User: The target is the P-II family nitrogen regulator from Neorhodopirellula lusitana.

Target sequence: MILVQAIIQPIRLSTVRSALEEAGYDETMVSDATGYGRQRGQTAMFRGNEYRIDLLRKVMLELIIDEDDLDEVIDIVRSSARTGTKGEIGDGKIFVLPVLDAIAI

Starting nanobody, numbered sequentially along the chain: QVQLQESGGGLVQAGGSLRLSCAASGSTVSDNSMTWYRQAPGKQREWVATMTKKGRAAYASSVEGRFTLSRDNAKNTVYLQMNSLKPEDTAVYYCNLLWGLEDYWGQGTQVTVSS

Modelled complex:
Amino acid sequence: MILVQAIIQPIRLSTVRSALEEAGYDETMVSDATGYGRQRGQTAMFRGNEYRIDLLRKVMLELIIDEDDLDEVIDIVRSSARTGTKGEIGDGKIFVLPVLDAIAI
Amino acid sequence: QVQLQESGGGLVQAGGSLRLSCAASGSTVSDNSMTWYRQAPGKQREWVATMTKKGRAAYASSVEGRFTLSRDNAKNTVYLQMNSLKPEDTAVYYCNLLWGLEDYWGQGTQVTVSS
Repeated sequence: MILVQAIIQPIRLSTVRSALEEAGYDETMVSDATGYGRQRGQTAMFRGNEYRIDLLRKVMLELIIDEDDLDEVIDIVRSSARTGTKGEIGDGKIFVLPVLDAIAI
Repeated sequence: QVQLQESGGGLVQAGGSLRLSCAASGSTVSDNSMTWYRQAPGKQREWVATMTKKGRAAYASSVEGRFTLSRDNAKNTVYLQMNSLKPEDTAVYYCNLLWGLEDYWGQGTQVTVSS
């Protein structure tokens, strides 16, 4: 089993979820995320120094899939989540994690 | 070398239909995910529909029920059947092939829907 974690722009969430549901992946989990870091073109003062600061609002979309479905799920998420020709800075990232076991409660 | 060629665009009245084609060479459409995007003037390119390697199709909500993906493996071609066209469907439509970490794009075909 594989856990797919897609960190994407909030405006893309409904599109990506709909794409996954159309392909038969309808058990997804969504959580809010806020990234702190540096981004080009934005600045802030911190202790008298000027730094670029990112208060990046993202969502994390998660689903557990069979290994045989990994390439399909990655392709759907990548295609439906993209903006522009090459993707833009901040479009997102996909993490692929092995799952040892999933235990129902 | 992977190359994609879109065709089938044109001018059509609202409520009409068009079928776009994306012919591939240098790669096989059934071995890859094939995606249509569109870009209207002054807007970012938006996702329209994806056909996966397994033959499953997913559609953007704005086109669901009106657009249908299909493929012809013998011609190595993916089709986008566009029905009930609206003026807001006016855009350049691009075909995309995902192969590993690489994208391949066609040059696009213009679709214009008049009221």

All structures and effects on binding are computed predictions, with no experimental test behind them.

What does T52Q/K54E do in the binder's CDR2?

Expert: T52Q/K54E is far inferior to the starting design by the score. Binder Thr52 originally hydrogen-bonds to target Glu72 and rests against Ile76, while binder Lys54 forms a salt bridge with target Asp69. The variant has no reliable pose. Placing a negative charge beside these acidic residues plausibly causes repulsion, though the longer glutamine could also contribute. The start remains the working design.

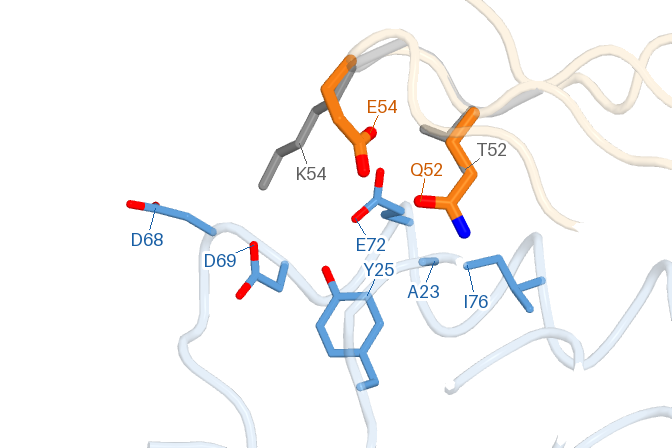
T52Q/K54E laid onto the earlier pose, with old side chains gray, new ones orange, and target residues, including Asp69, Glu72 and Ile76, blue. The close-ups each come from a single predicted structure, whose polar contacts are dashed; the text goes by what most predictions agree on, which may be fewer bonds.

User: How about K54H/A57Y/G100D?

Expert: By the score, this variant is far inferior, and it is dropped. Mostly neutral histidine replaces the lysine that pairs with target Asp69, and bulky tyrosine replaces an alanine that only grazes target Glu22. In CDR3, aspartate may constrain the backbone where binder Gly100 hydrogen-bonds to target Arg78. No dependable pose emerges, and the three effects cannot be separated.

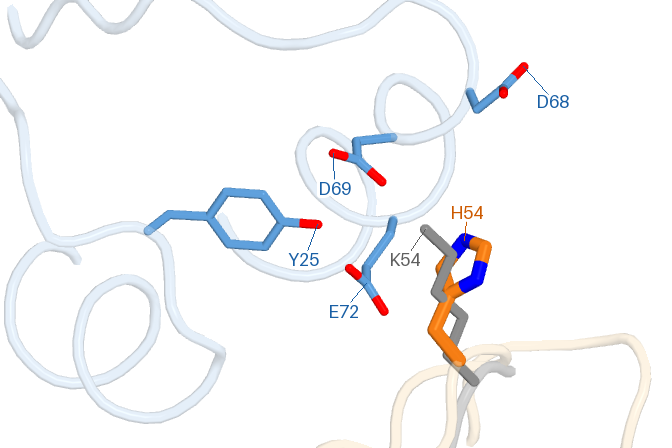
K54H beside target Tyr25, Asp68, Asp69 and Glu72.

User: What happens with K53R/K54T?

Expert: The pair is far inferior by the score, so both lysines stay. In the working design, binder Lys53 and Lys54 form salt bridges with target Asp71 and Asp69, respectively. Arginine keeps the first positive charge, but short, neutral threonine removes the second. That loss is a reasonable suspect, although the variant's placement is too uncertain to show new contacts.

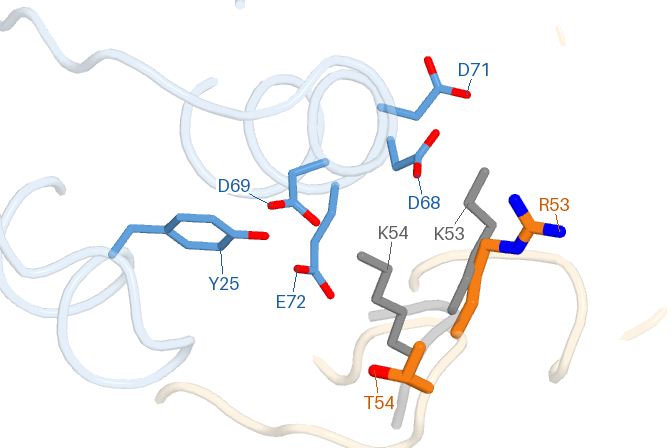
K53R/K54T laid onto the earlier pose, near target Asp69, Asp71 and Glu72.

User: And S33A/L101W, in CDR1 and CDR3?

Expert: S33A/L101W comes out far inferior by the score and is not kept. Binder Ser33 touches and hydrogen-bonds to target Asp75, while binder Leu101 only brushes target Arg78. Alanine removes a hydroxyl and tryptophan adds considerable bulk, but with both changed and no trustworthy pose, the cause is unresolved.

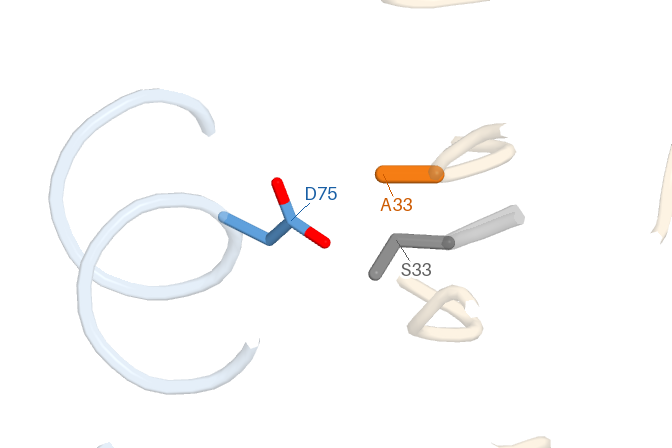
S33A next to target Asp75.

User: What comes of K54R/L98E?

Expert: It is far inferior by the score, and the working design stands. Arginine preserves the positive charge facing target Asp69. Binder Leu98 in CDR3, however, lies against target Asp75, so a glutamate there could bring two negative charges together. This is an inference, since the variant has no credible pose.

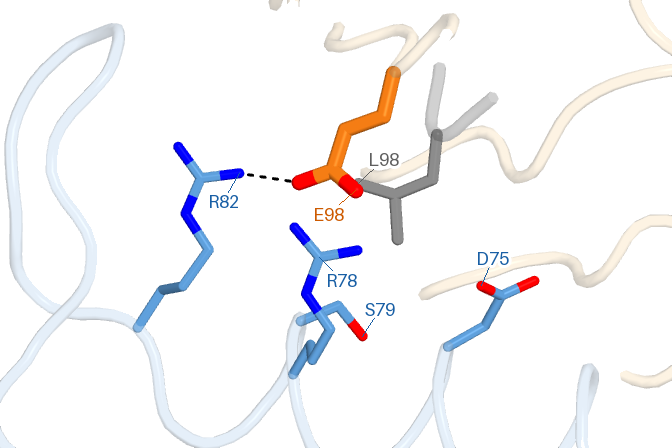
L98E among target Asp75, Arg78, Ser79 and Arg82.

User: Where does K54F/A57G land?

Expert: This variant is far inferior by the score, and neither change is kept. Phenylalanine cannot form the salt bridge that binder Lys54 makes with target Asp69, and its nonpolar ring seems a poor match for that acidic patch. Binder Ala57 has only marginal contact with target Glu22, but glycine there might loosen CDR2. The pose is uncertain, so either change could be responsible.

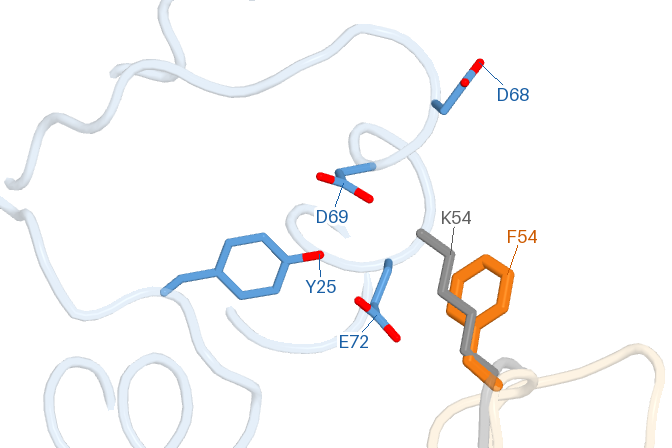
K54F laid onto the earlier pose, beside target Tyr25, Asp68, Asp69 and Glu72.

User: What about L98R alone?

Expert: L98R is also far inferior by the score, and leucine stays. The contact with target Asp75 might seem to invite a positive charge, but target Arg78 and Arg82 are nearby too. Without a reliable pose, the tentative reading is that this site suits an uncharged side chain that packs well.

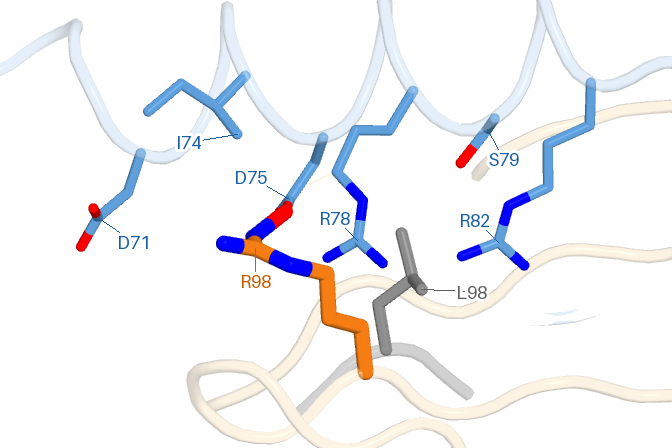
L98R near target Asp75, Arg78, Ser79 and Arg82.

User: How does K54R/L98M fare?

Expert: K54R/L98M is superior by the score and becomes the working design. Where lysine forms a salt bridge only with target Asp69, binder Arg54 pairs with both Asp69 and Glu72 and hydrogen-bonds to the backbone of target Asp68. Its broad guanidinium group appears well suited to this acidic cluster. Binder Met98 trades leucine's contact with target Asp75 for packing against Arg78 and Ser79, plausibly helped by its flexible, uncharged chain. Either change, or both, may supply the gain.

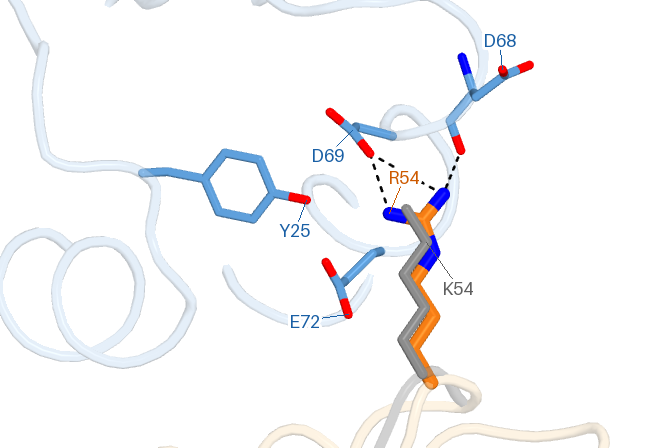
K54R with target Tyr25, Asp68, Asp69 and Glu72.

User: What does S33G do?

Expert: This single change is far inferior by the score and is discarded. Glycine removes the whole side chain that sits against target Asp75, and the binder can no longer be placed with confidence. Lost packing or a more flexible CDR1 could explain the result.

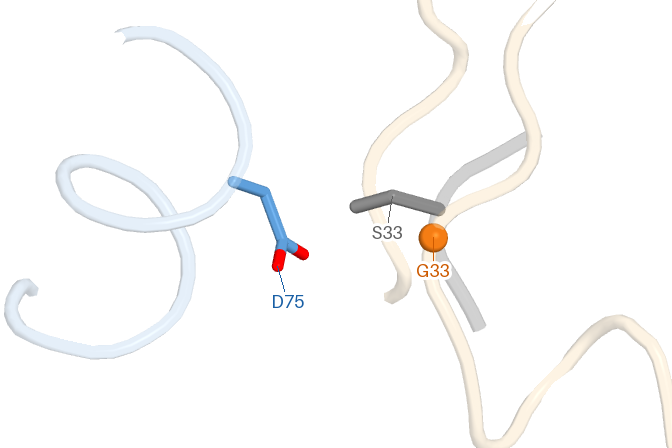
S33G beside target Asp75.

User: And D103Y in CDR3?

Expert: By the score, D103Y is far inferior, so aspartate remains. Binder Asp103 forms a salt bridge with target Arg82, which a neutral aromatic ring cannot reproduce. The variant lacks a convincing pose, suggesting that this charge pair matters, that tyrosine is too large here, or both.

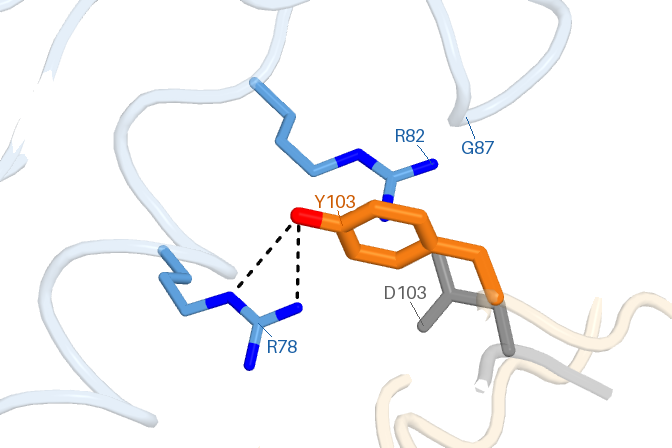
D103Y near target Arg78, Arg82 and Gly87.

User: What is the effect of A58V in CDR2?

Expert: A58V is superior by the score and joins K54R/L98M in the working design. Alanine touches target Ala19, whereas valine packs against target Glu22 and Ala23, probably filling the space along that helix more fully. Elsewhere, binder Arg54 gains a salt bridge with target Asp71. The improvement comes despite lost hydrogen bonds from binder Ser33 to target Asp75 and from binder Arg56 to the backbone of target Ala23.

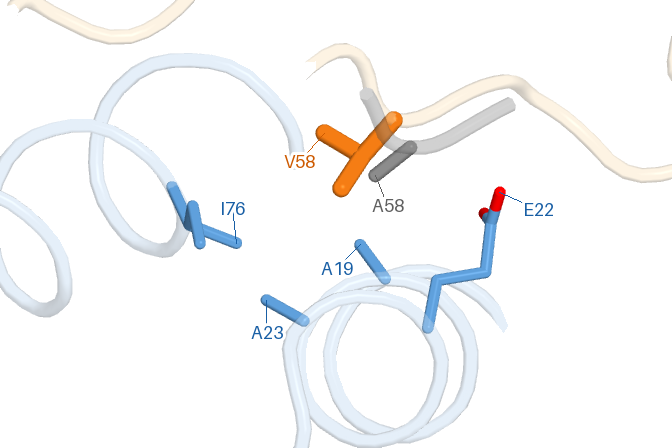
A58V among target Ala19, Glu22, Ala23 and Ile76.

User: How does T35Y in CDR1 turn out?

Expert: It is far inferior by the score, and threonine is retained. Binder Thr35 rests against target Ser79. Tyrosine keeps that contact and adds packing and a hydrogen bond with target Asp75, to which binder Ser33 also bonds again. However, packing is lost between binder Ser33, Thr50 and Thr52 and target Asp75, Ser79 and Ile76, respectively. The large ring may make its own contacts at the cost of its neighbors' close fit.

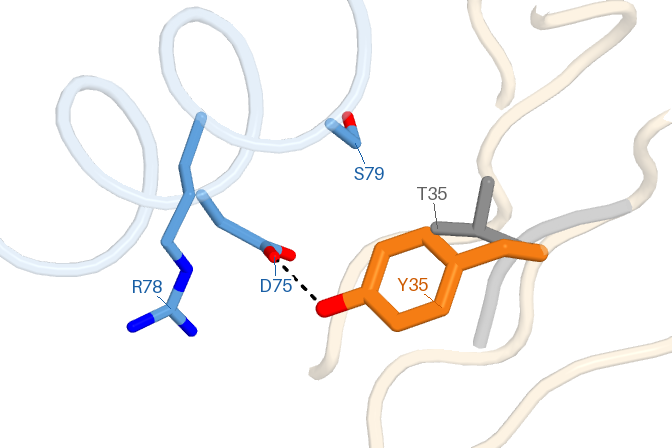
T35Y with target Asp75, Arg78 and Ser79.

User: What about R56Y in CDR2?

Expert: R56Y is inferior by the score and is left out. Binder Arg56 lies against target Ala23 and Glu72 and forms a salt bridge with the latter. Tyrosine hardly reaches Glu72, and binder Arg54 also loses its bridge to target Asp71. A long, positive side chain seems the better match for this acidic surface.

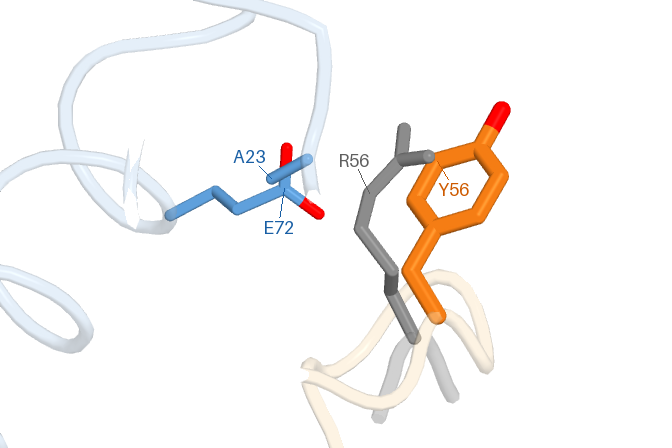
R56Y beside target Ala23 and Glu72.

User: And T50Y/T52H?

Expert: Judged by the score, the pair is far inferior, so both CDR2 threonines stay. Binder Thr50 hydrogen-bonds to target Ser79, while binder Thr52 bonds to target Glu72 and packs against Ile76. Two rings may crowd this close approach to the helix, but there is no reliable pose to show it, and neither change is isolated.

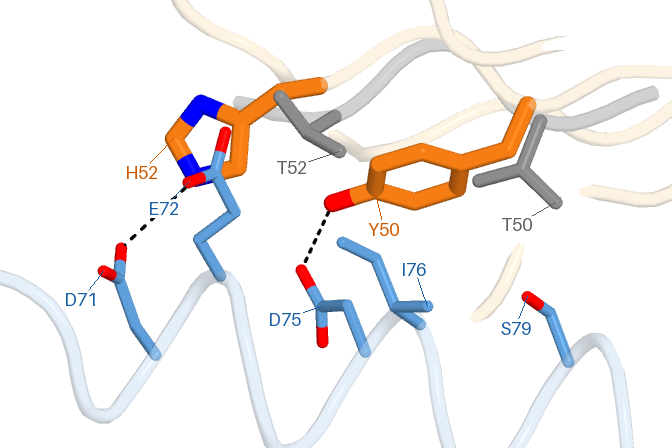
T50Y/T52H near target Glu72, Asp75, Ile76 and Ser79.

User: What happens with R54I?

Expert: R54I proves far inferior by the score, and arginine stays. Binder Arg54 forms salt bridges with target Asp69, Asp71 and Glu72 and hydrogen-bonds to the backbone of Asp68. Isoleucine's hydrocarbon side chain can do neither, and the variant has no dependable pose. As a lone change, it supports a need for positive charge and reach here.

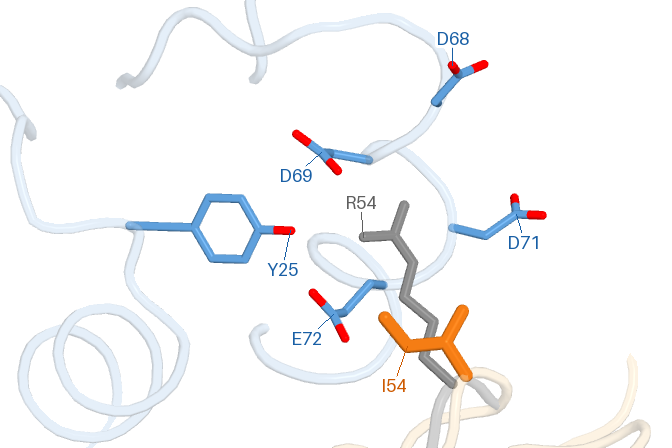
R54I among target Asp68, Asp69, Asp71 and Glu72.

User: How does T50S/R54K compare?

Expert: It is inferior by the score, and neither change is adopted. Binder Ser50 keeps the hydrogen bond to target Ser79 but loses threonine's packing. Binder Lys54 still reaches target Asp69 and the Asp68 backbone, but gives up the bridges to Asp71 and Glu72. Hydrogen bonds return from binder Ser33 to target Asp75 and from binder Arg56 to the target Ala23 backbone, apparently without making up the difference.

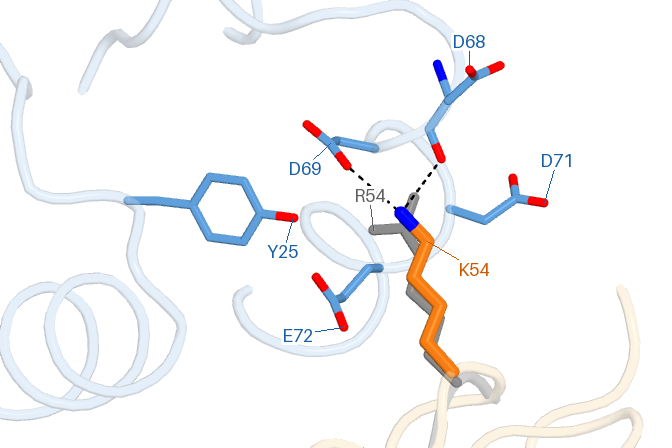
R54K with target Asp68, Asp69, Asp71 and Glu72.

User: What does S33A/K53R/L101Q give?

Expert: This variant is superior by the score, and all three changes are carried forward. In the preceding working design, binder Lys53 only skims target Asp71 and Asp75. Arg53 packs against both, hydrogen-bonds to the Asp71 backbone, and engages Asp75 through a salt bridge and its own backbone. Binder Ala33 keeps serine's packing against target Asp75, which binder Thr52 now contacts too. Binder Gln101, like leucine, just brushes target Arg78. The contacts point toward Arg53, but its contribution is not isolated.

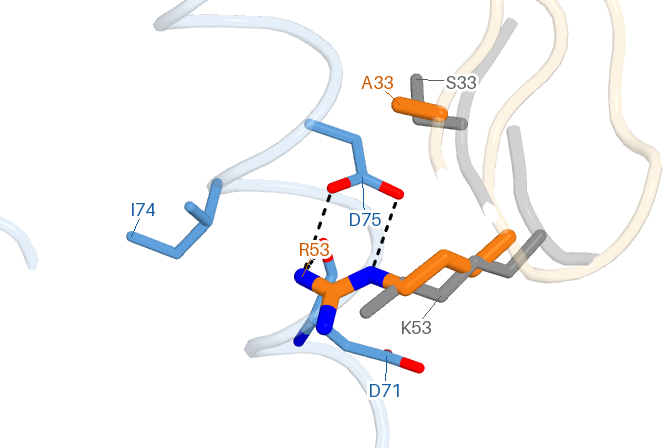
K53R and S33A near target Asp71, Ile74 and Asp75.

User: Which design is best overall, and what does this target want from a binder?

Expert: The best carries S33A/K53R/K54R/A58V/L98M/L101Q. It is far superior to the start by the score, and its interface is predicted with confidence.

Final sequence: QVQLQESGGGLVQAGGSLRLSCAASGSTVSDNAMTWYRQAPGKQREWVATMTRRGRAVYASSVEGRFTLSRDNAKNTVYLQMNSLKPEDTAVYYCNLMWGQEDYWGQGTQVTVSS

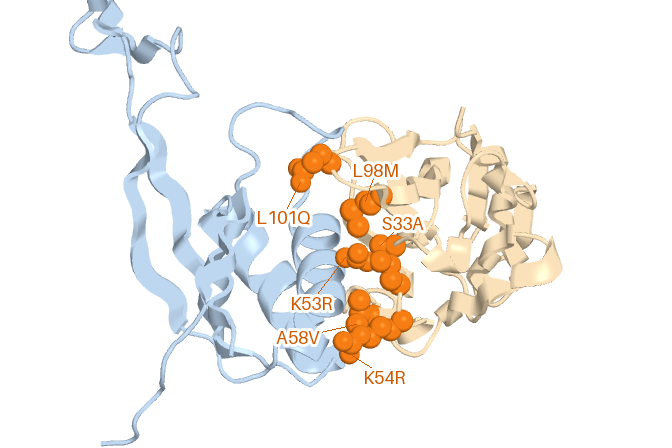
The final complex, with the target pale blue, the binder pale orange, and side chains that differ from the start as orange spheres.

The predictions favor a positive CDR2, with arginines at binder positions 53, 54 and 56 facing target Asp69, Asp71, Glu72 and Asp75. Along the target helix that includes Asp75 and Ser79, they favor compact binder residues: alanine or serine at 33 and threonines at 35, 50 and 52. Valine at 58 and methionine at 98 supply uncharged packing.

In CDR3, binder Asp103 pairs with target Arg82, and the Gly100 backbone bonds to target Arg78. The binder's framework also contributes, although no variant probes it: Tyr37 and Trp47 meet the target around Ser79, and Arg45 and Trp105 touch target Thr85.

For predicted binding, the things to avoid in the binder are losing the charges at 54, 56 or 103, adding charge at 98, reducing 33 to glycine, and putting bulky rings at 35 or at 50 and 52 together.